# Editing a minibinder against a DNA repair methyltransferase

A proline sits in a surface loop of methylated-DNA--[protein]-cysteine S-methyltransferase, its ring offering a small nonpolar surface near a strand and a helix. This protein, from an FCB group bacterium, is the target of a 63-residue helical minibinder. Every structure and binding outcome here is computed, and nothing has been measured.

Target sequence: MGFSITKLFYSVFPSPIGLMYAAATDHGVCRLTYDVSDEAFETDLMNRYGRPAEYASSSPLLQSLENQMTQYFMGGLTRFDIPLDFLEGTPFYHRVWRAQQKIPFGQVCSYKWVAEQVGKPRAARAVGQANRRSCISILVPCHRVISHSGHLGGFGDRPDVKAFLLDHEGAKYIGGK

Starting binder: MSEQARQLRRALARRYGDDIADEVIERLKKEFPDERPSYLDILKALVRLEDEVIEPKLEERAA

The two are predicted to dock like this:
């Protein structure tokens, strides 16, 4: 199931964490990443979905995403209204990502808490694996998931971005502003 | 910032064309001549330049 014939569209827009690259299907945003080259983004889509995306800066969905993301970074938006289309991941990953979407702006939760929410209270490490496989940055707010101790935890090779997003949101964590 | 500036220029040019992209980049360089602006400062400037540069030039093209 995850390999639809659905066309992919993409746009590129600026943000405080670099240029953002967003891909979508007719059903919603399926990939959102940042601070990568055009070539890296194209390679990423080929590796994940076996197809390129058509540049479509006039797409209403992608324009709405850009507008909402700009408002988020400028301090005017705390809840996104953007449909998502998960083209990858297991049913467990989907449950994790959907549970994370419920963590409010400015709040943090532990990996253990997320594991409990998805009915697998001993699976905090597996939640961390789902976070590393996250495909739709910010809209699936895995940056709001921190260690049980209150420390930032991992965010791939970009802990600076996790700290930035949490500080932007006014979230409290150990080492935070 | 030169690689990030090149990427930004390419994104603007793809979306609006070379003349708008060049004008926007020139305005950003004048606003932040020898400083290292934060990405947030750049985003704020781009939102303002939408009204000051981008929209007016797009309207000129439609005429």
């Amino acid at each position: 199931m995850g390999f639809s014939i659905t066309k992919l569209f993409y746009s590129v827009f600026p943000s405080p964490i670099g240029l953002m690259y967003a891909a979508a299907t007719d059903h919603g945003v399926c990939r959102l990443t940042y601070d990568v080259s055009d070539e890296a983004f194209e390679t990423d889509l080929m590796n994940r979905y076996g197809r390129p995306a058509e540049y479509a800066s006039s797409s209403p969905l992608l324009q709405s995403l850009e507008n909402q993301m700009t408002q988020y970074f400028m301090g005017g938006l705390t809840r996104f209204d953007i449909p998502l289309d998960f083209l990858e991941g297991t049913p467990f990953y989907h449950r994790v990502w959907r549970a994370q979407q419920k963590i409010p702006f400015g709040q943090v939760c532990s990996y253990k808490w997320v594991a409990e929410q998805v009915g697998k209270p001993r699976a905090a490490r597996a939640v961390g694996q789902a976070n590393r496989r996250s495909c739709i940055s910010i809209l699936v707010p895995c940056h709001r998931v921190i260690s049980h101790s209150g420390h930032l935890g991992g965010f791939g090779d970009r802990p600076d971005v996790k700290a930035f997003l949490l500080d932007h949101e006014g979230a409290k964590y150990i080492g935070g502003k | 910032m030169s690689e990030q500036a090149r990427q930004l220029r390419r994104a603007l040019a793809r979306r609006y064309g070379d003349d708008i992209a060049d004008e926007v980049i020139e305005r950003l360089k004048k606003e932040f001549p020898d400083e290292r602006p934060s990405y947030l400062d750049i985003l704020k400037a781009l939102v303002r330049l939408e009204d000051e540069v981008i929209e007016p030039k797009l309207e000129e093209r439609a005429a």

The starting binder uses helix 1 for mostly polar contacts, including salt bridges to target Asp38 and Glu66, while helix 3 lies against target Pro14, Pro16, Ile17 and Met74. Each mutant is made from the best binder so far, the current lead, and compared with it.

## Val47Ala

Problem: Is the Val47Ala mutant predicted to be the better binder here?

Solution: No, it is predicted to be worse. Val47, on binder helix 3, only grazes target Thr70, yet with alanine the binder cannot be placed reliably. So light a contact does not readily explain the loss. Valine stays.

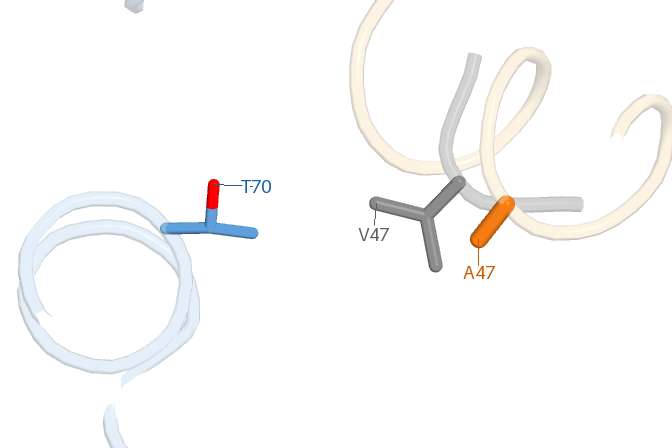
Val47Ala beside target Thr70, with the old side chain in gray, the new one in orange and the target in blue. The close-ups each come from a single predicted structure, whose polar contacts are dashed; the description keeps to bonds found in a majority of the models.

## Arg14Ile and Lys44Leu

Problem: Would Arg14Ile with Lys44Leu likely compromise the binder's hold on the target?

Solution: Yes, the predicted hold weakens. In the current lead, Arg14 on helix 1 hydrogen-bonds to target Tyr10 and rests against Tyr55, while Lys44 on helix 3 touches target Met74. The mutant has no dependable bound structure. Isoleucine's side chain cannot supply that hydrogen bond, but either edit could be responsible, and both are dropped.

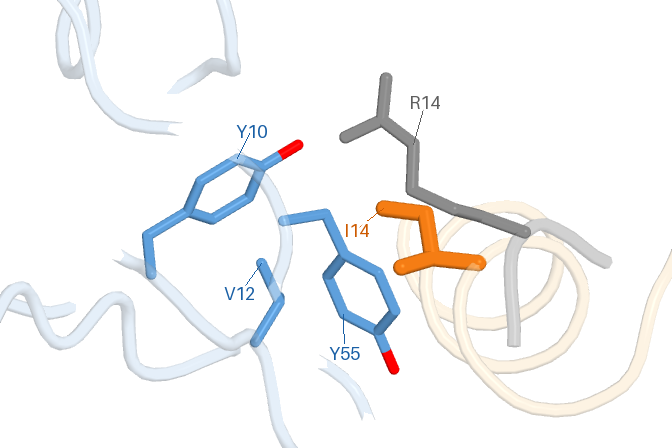
Arg14Ile with target Tyr10, Val12 and Tyr55.

## Arg15Val and Tyr39Phe

Problem: What is the impact of Arg15Val and Tyr39Phe on binding strength?

Solution: Predicted binding strength decreases sharply. Binder Arg15, on helix 1, normally meets target Ser57 and forms a salt bridge with Glu66; binder Tyr39, on helix 3, covers target Pro16 and Ile17. The edits remove a charge and a hydroxyl together, leaving the binder's position uncertain and their effects inseparable. Neither is kept.

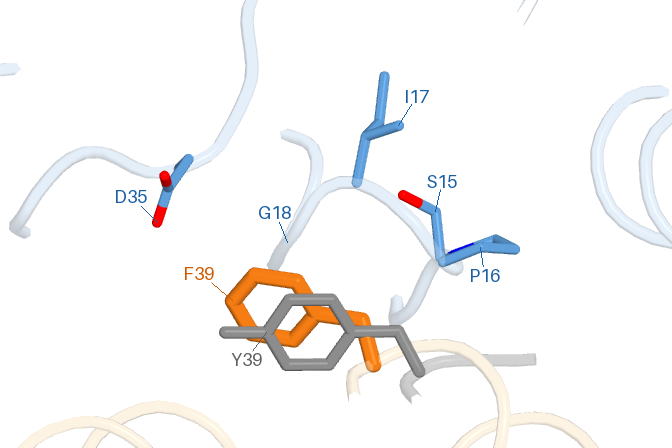
Tyr39Phe with target Ser15 through Gly18 and Asp35.

## Leu43Phe

Problem: Would ordering Leu43Phe give me a better binder than I have now?

Solution: Yes, a far better one is predicted. Leu43, on binder helix 3, touches target Pro14, Pro16 and Met74. Phenylalanine keeps these and adds Ser15, Thr70 and Phe73, suggesting that its broad ring spans the space between the target's loop and helix more fully. Aromatic faces also tend to sit well against prolines.

Elsewhere, binder Tyr39 gains packing and a hydrogen bond with target Asp35, while binder Lys44 leaves target Met74. This mutant becomes the current lead.

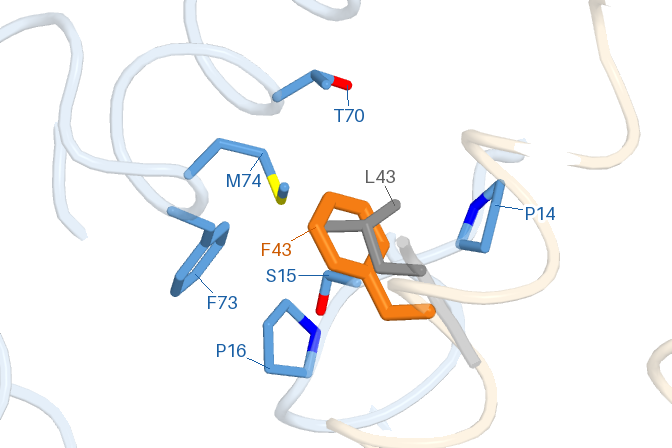
Leu43Phe with target Pro14, Ser15, Pro16, Thr70, Phe73 and Met74.

## Ala5Met and Tyr39Asn

Problem: Would the binder bind better or worse after Ala5Met and Tyr39Asn?

Solution: Better, according to the prediction. Binder position 5, on helix 1, has no lasting target contact before or after. Binder Asn39 keeps tyrosine's contacts with target Pro16, Ile17 and Gly18 but gives up those with Asp35. A compact polar residue may suit this loop, or methionine may help indirectly; the contacts do not explain the gain. Both edits join the current lead.

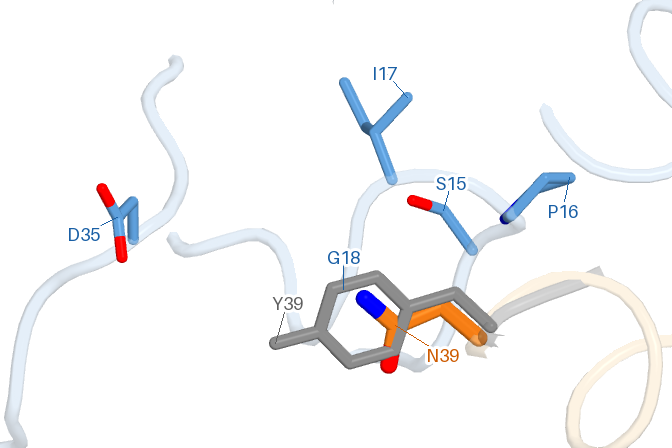
Tyr39Asn with target Ser15 through Gly18 and Asp35.

## Phe43Val

Problem: Does binding rise after Phe43Val?

Solution: No, predicted binding falls steeply. Valine still touches target Pro14, Ser15, Pro16 and Met74 but loses Thr70 and Phe73, so it seems too short to reach across the patch. Binder Lys44 regains target Met74, while binder Asn39 loses target Ile17. Phenylalanine stays.

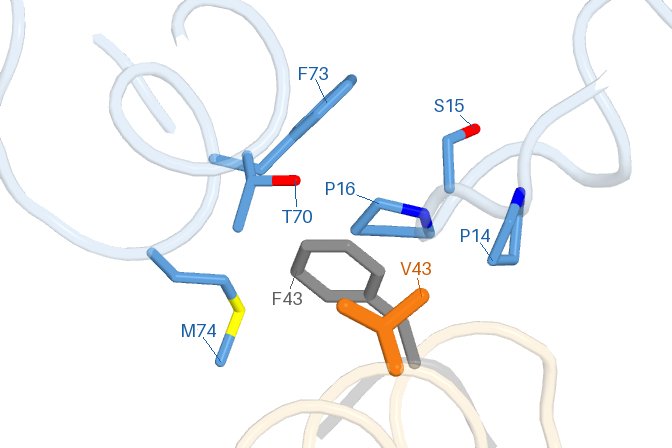
Phe43Val with target Pro14 through Pro16, Thr70, Phe73 and Met74.

## Glu60Ala

Problem: Is the Glu60Ala mutant predicted to be the better binder?

Solution: No, it is predicted to be comparable. Near the end of binder helix 3, neither glutamate nor alanine makes steady contact with the target, which probably explains why removing the charge matters little. The current lead is unchanged.

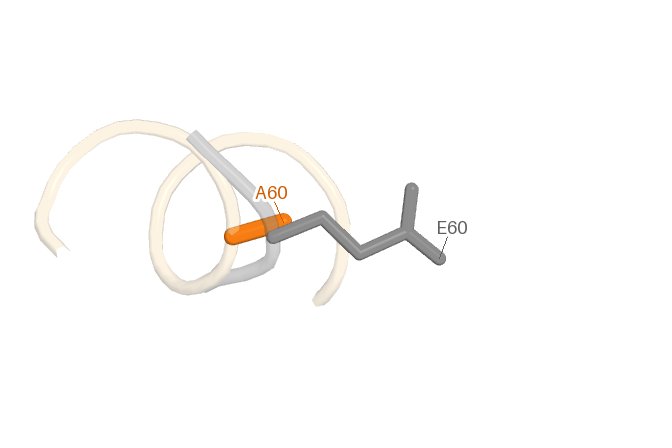
Glu60Ala, with no target residue close enough to draw.

## Asn39Val

Problem: Would Asn39Val likely compromise the binder's hold?

Solution: Yes, the hold is expected to loosen. Binder Asn39 lies along target Pro16, Ile17 and Gly18, whereas valine reaches only Pro16. The two are similar in size, so valine's branching near the backbone or its lack of a polar group may be what fits the loop poorly. Asparagine stays.

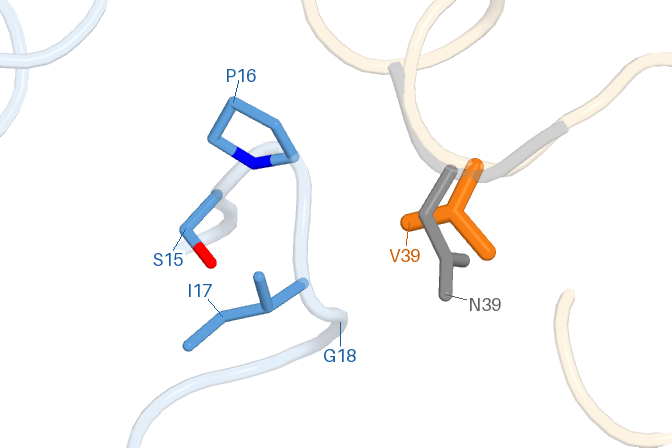
Asn39Val with target Ser15, Pro16, Ile17 and Gly18.

## Leu40Ile and Phe43Ile

Problem: How do Leu40Ile and Phe43Ile affect binding strength?

Solution: Computed binding strength decreases greatly. In the current lead, Leu40 on helix 3 leans on target Pro16, which binder Phe43 also touches. With isoleucine at both positions, no convincing complex emerges. Losing the aromatic ring is a plausible cause, given Phe43Val, though Leu40Ile may contribute. Both are discarded.

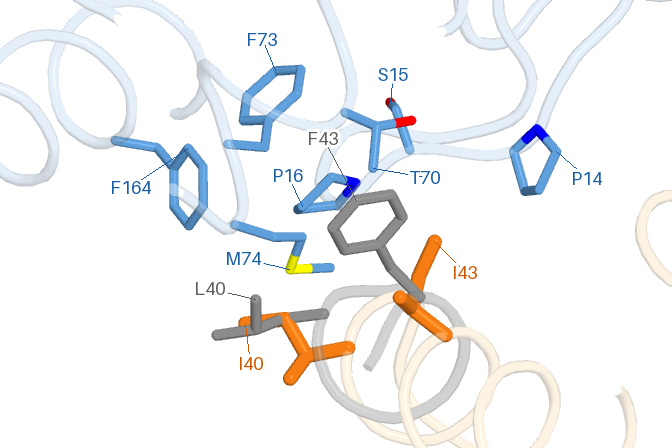
Leu40Ile and Phe43Ile with target Pro14 through Pro16, Thr70, Phe73, Met74 and Phe164.

## Phe43Trp

Problem: Would ordering Phe43Trp give me a better binder?

Solution: No, an equivalent one is predicted. Tryptophan keeps phenylalanine's contacts except target Thr70. Binder Leu40 gains a backbone-to-backbone hydrogen bond with target Pro16 and touches Phe164, but binder Arg15 loses target Ser57 and binder Asn39 loses target Pro16. The patch appears to accept a larger aromatic ring, with gains and losses roughly cancelling. The current lead keeps Phe43.

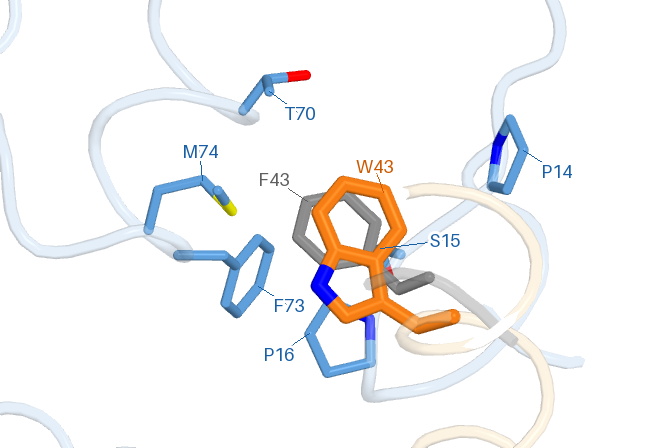
Phe43Trp with target Pro14 through Pro16, Thr70, Phe73 and Met74.

## Gln7Lys and Asn39Asp

Problem: Would the binder bind better or worse after Gln7Lys and Asn39Asp?

Solution: Neither; predicted binding is similar. On binder helix 1, Lys7 preserves glutamine's contact with target Leu19 and its hydrogen bond to the Val36 backbone, but loses the bond to Tyr21. Binder Asp39 holds target Ile17 and Gly18 while releasing Pro16. New salt bridges, from binder Arg10 to target Glu39 and binder Arg14 to target Asp38, may compensate. Neither edit is carried forward.

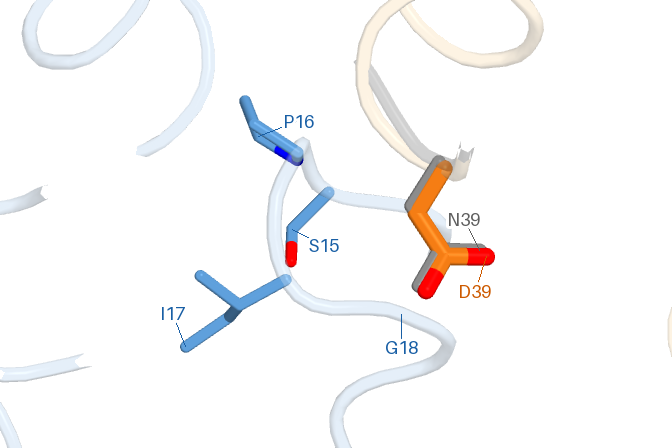
Asn39Asp with target Ser15 through Gly18.

## Asn39Ile and Leu40Tyr

Problem: Does binding rise after Asn39Ile and Leu40Tyr?

Solution: No, it is predicted to fall. Binder Ile39 retains target Pro16 and Gly18 but loses Ile17, while binder Tyr40 keeps target Pro16 and adds Phe164. The result echoes Asn39Val, hinting that branched nonpolar residues fit poorly at 39, although the tyrosine could share the blame. The current lead stands.

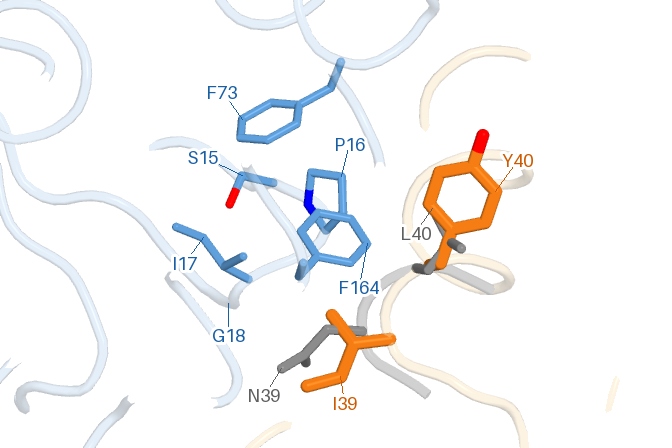
Asn39Ile and Leu40Tyr with target Ser15 through Gly18, Phe73 and Phe164.

## Phe43Ser

Problem: Is the Phe43Ser mutant predicted to bind better?

Solution: No, it is predicted to be far worse. Of the target surface that phenylalanine covers, serine touches only Pro16. A small polar side chain probably leaves this largely nonpolar patch unfilled. The edit is dropped.

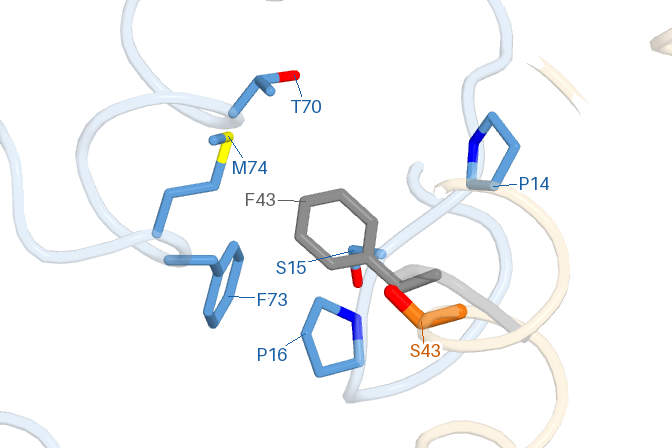
Phe43Ser with target Pro14 through Pro16, Thr70, Phe73 and Met74.

## Arg14Phe and Phe43Met

Problem: Would Arg14Phe with Phe43Met likely compromise the hold on the target?

Solution: Yes, the modelled hold suffers badly. Phenylalanine at binder position 14 cannot reproduce arginine's hydrogen bond to target Tyr10, and methionine at 43 is nonpolar but lacks a flat ring. Either could matter, and the complex is too uncertain to read new contacts from. Neither is kept.

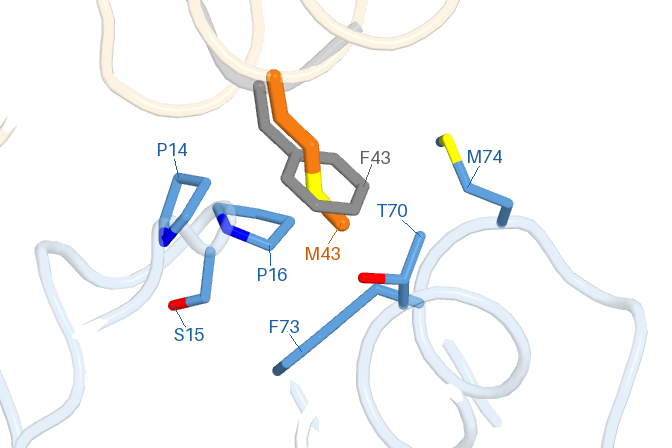
Phe43Met with target Pro14 through Pro16, Thr70, Phe73 and Met74.

## Arg14Asn and Phe43Asp

Problem: What do Arg14Asn and Phe43Asp do to binding strength?

Solution: Predicted strength decreases by a wide margin, and no trustworthy bound arrangement appears. Aspartate would bring a charge against target Pro14, Phe73 and Met74, where shedding its water should be costly. Asparagine may be too short to reach target Tyr10 and Tyr55 as arginine does. Their shares are unknown, and both are set aside.

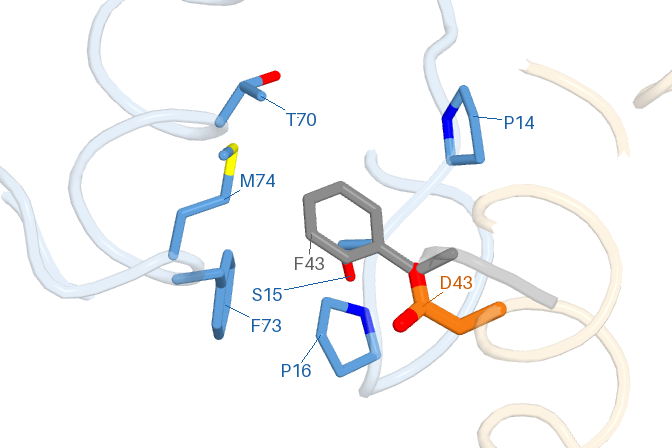
Phe43Asp with target Pro14 through Pro16, Thr70, Phe73 and Met74.

## Ala11Trp and Arg15Met

Problem: Would ordering Ala11Trp with Arg15Met give me a better binder?

Solution: No, a far worse one is expected. Ala11, on binder helix 1, just brushes target Val12, Leu19 and Tyr55. Tryptophan presses against target Val12, Phe13, Pro14 and Leu19 and hydrogen-bonds to the Val12 backbone. Binder Arg14 also gains a salt bridge to target Asp38, and binder Leu40 a backbone hydrogen bond to target Pro16.

Binder Met15, however, keeps target Ser57 but loses the salt bridge to Glu66. That loss, or the strain of fitting tryptophan, may outweigh the added contacts. The current lead is retained.

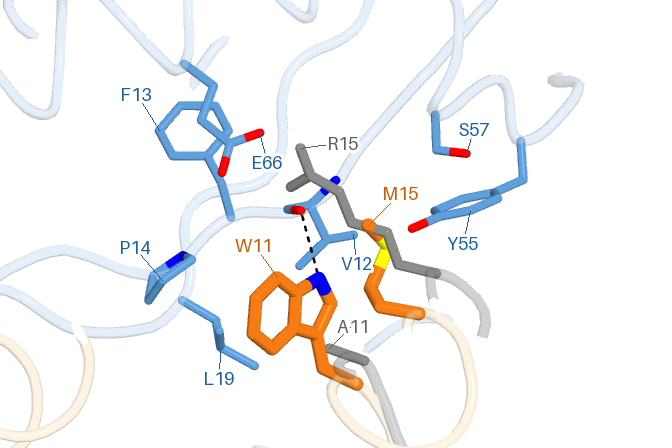
Ala11Trp and Arg15Met with target Val12, Phe13, Pro14, Leu19, Tyr55, Ser57 and Glu66.

## Arg15Lys and Glu55Gln

Problem: Would the binder bind better or worse after Arg15Lys and Glu55Gln?

Solution: Better, as modelled. Binder Lys15 keeps both the contact with target Ser57 and the salt bridge to Glu66. Binder position 55, on helix 3, has no persistent target contact either way. The contacts therefore leave the gain unexplained, though lysine may fit more comfortably, or shedding a negative charge may help against a site with acidic residues. Both edits enter the current lead.

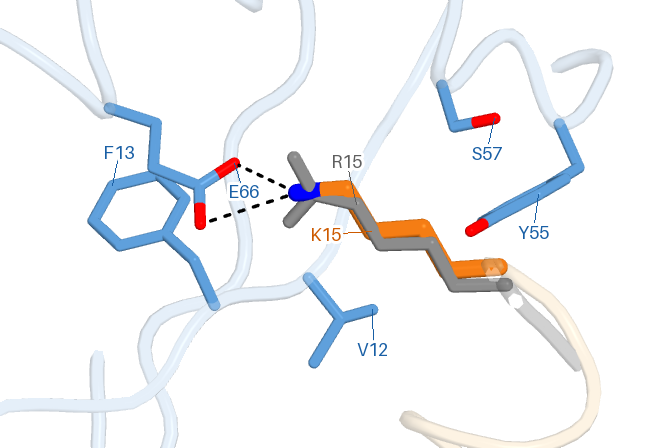
Arg15Lys with target Val12, Phe13, Tyr55, Ser57 and Glu66.

## Glu35Gly and Glu50Asp

Problem: Does binding rise after Glu35Gly and Glu50Asp?

Solution: No, predicted binding stays flat. Binder position 35 lies in a loop and position 50 in helix 3. Neither engages the target steadily before or after, consistent with the neutral result. The edits are not adopted.

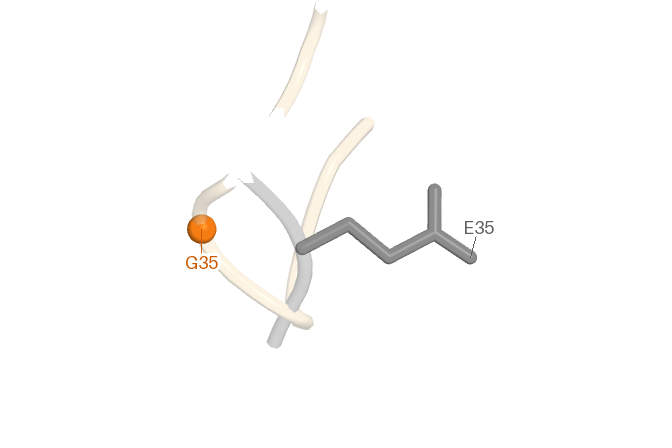
Glu35Gly, with no target residue near enough to show.

## The final design

The best design carries Ala5Met, Arg15Lys, Tyr39Asn, Leu43Phe and Glu55Gln. It is predicted to bind far better than the starting binder, and its interface is modelled with confidence.

Final binder: MSEQMRQLRRALARKYGDDIADEVIERLKKEFPDERPSNLDIFKALVRLEDEVIQPKLEERAA

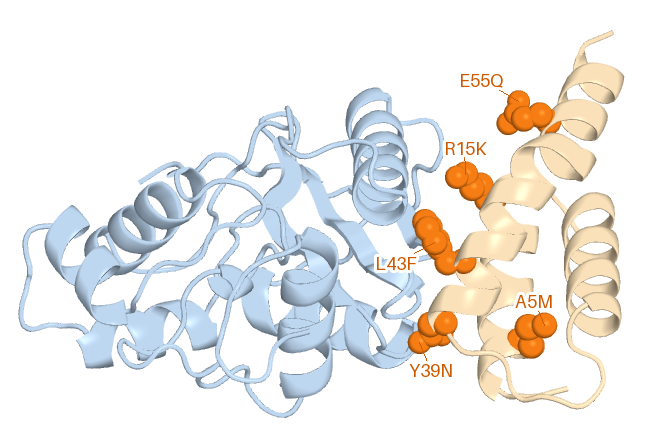
The final complex, with the target in pale blue, the binder in pale orange and side chains that differ from the start as orange spheres.

## What this target wants from a binder

Above all, the predictions favor a large aromatic residue at binder position 43, between the target's Pro14 to Pro16 stretch and its helix bearing Thr70, Phe73 and Met74. Phenylalanine and tryptophan fare similarly, while leucine, valine and serine fall far behind. Isoleucine, methionine and aspartate also fare badly, though only tested alongside other edits.

At binder position 39, they lean toward a compact polar residue along target Pro16 to Gly18: asparagine, or perhaps aspartate. Valine is best avoided, and possibly isoleucine too. Binder Leu40, Leu46 and Val47 complete the nonpolar face against target Pro16, Pro14 and Met74 respectively, and trimming Val47 to alanine is disfavored.

On helix 1, the favored design uses long polar side chains. Binder Gln7 hydrogen-bonds to target Tyr21 and the Val36 backbone, binder Arg10 pairs with target Asp38, binder Arg14 meets target Tyr10 and Tyr55, and binder Lys15 pairs with target Glu66. Every mutant that removes the positive charge at 14 or 15 is predicted to bind worse. Each also carries a second edit, so the evidence is indirect, but it favors keeping both charges.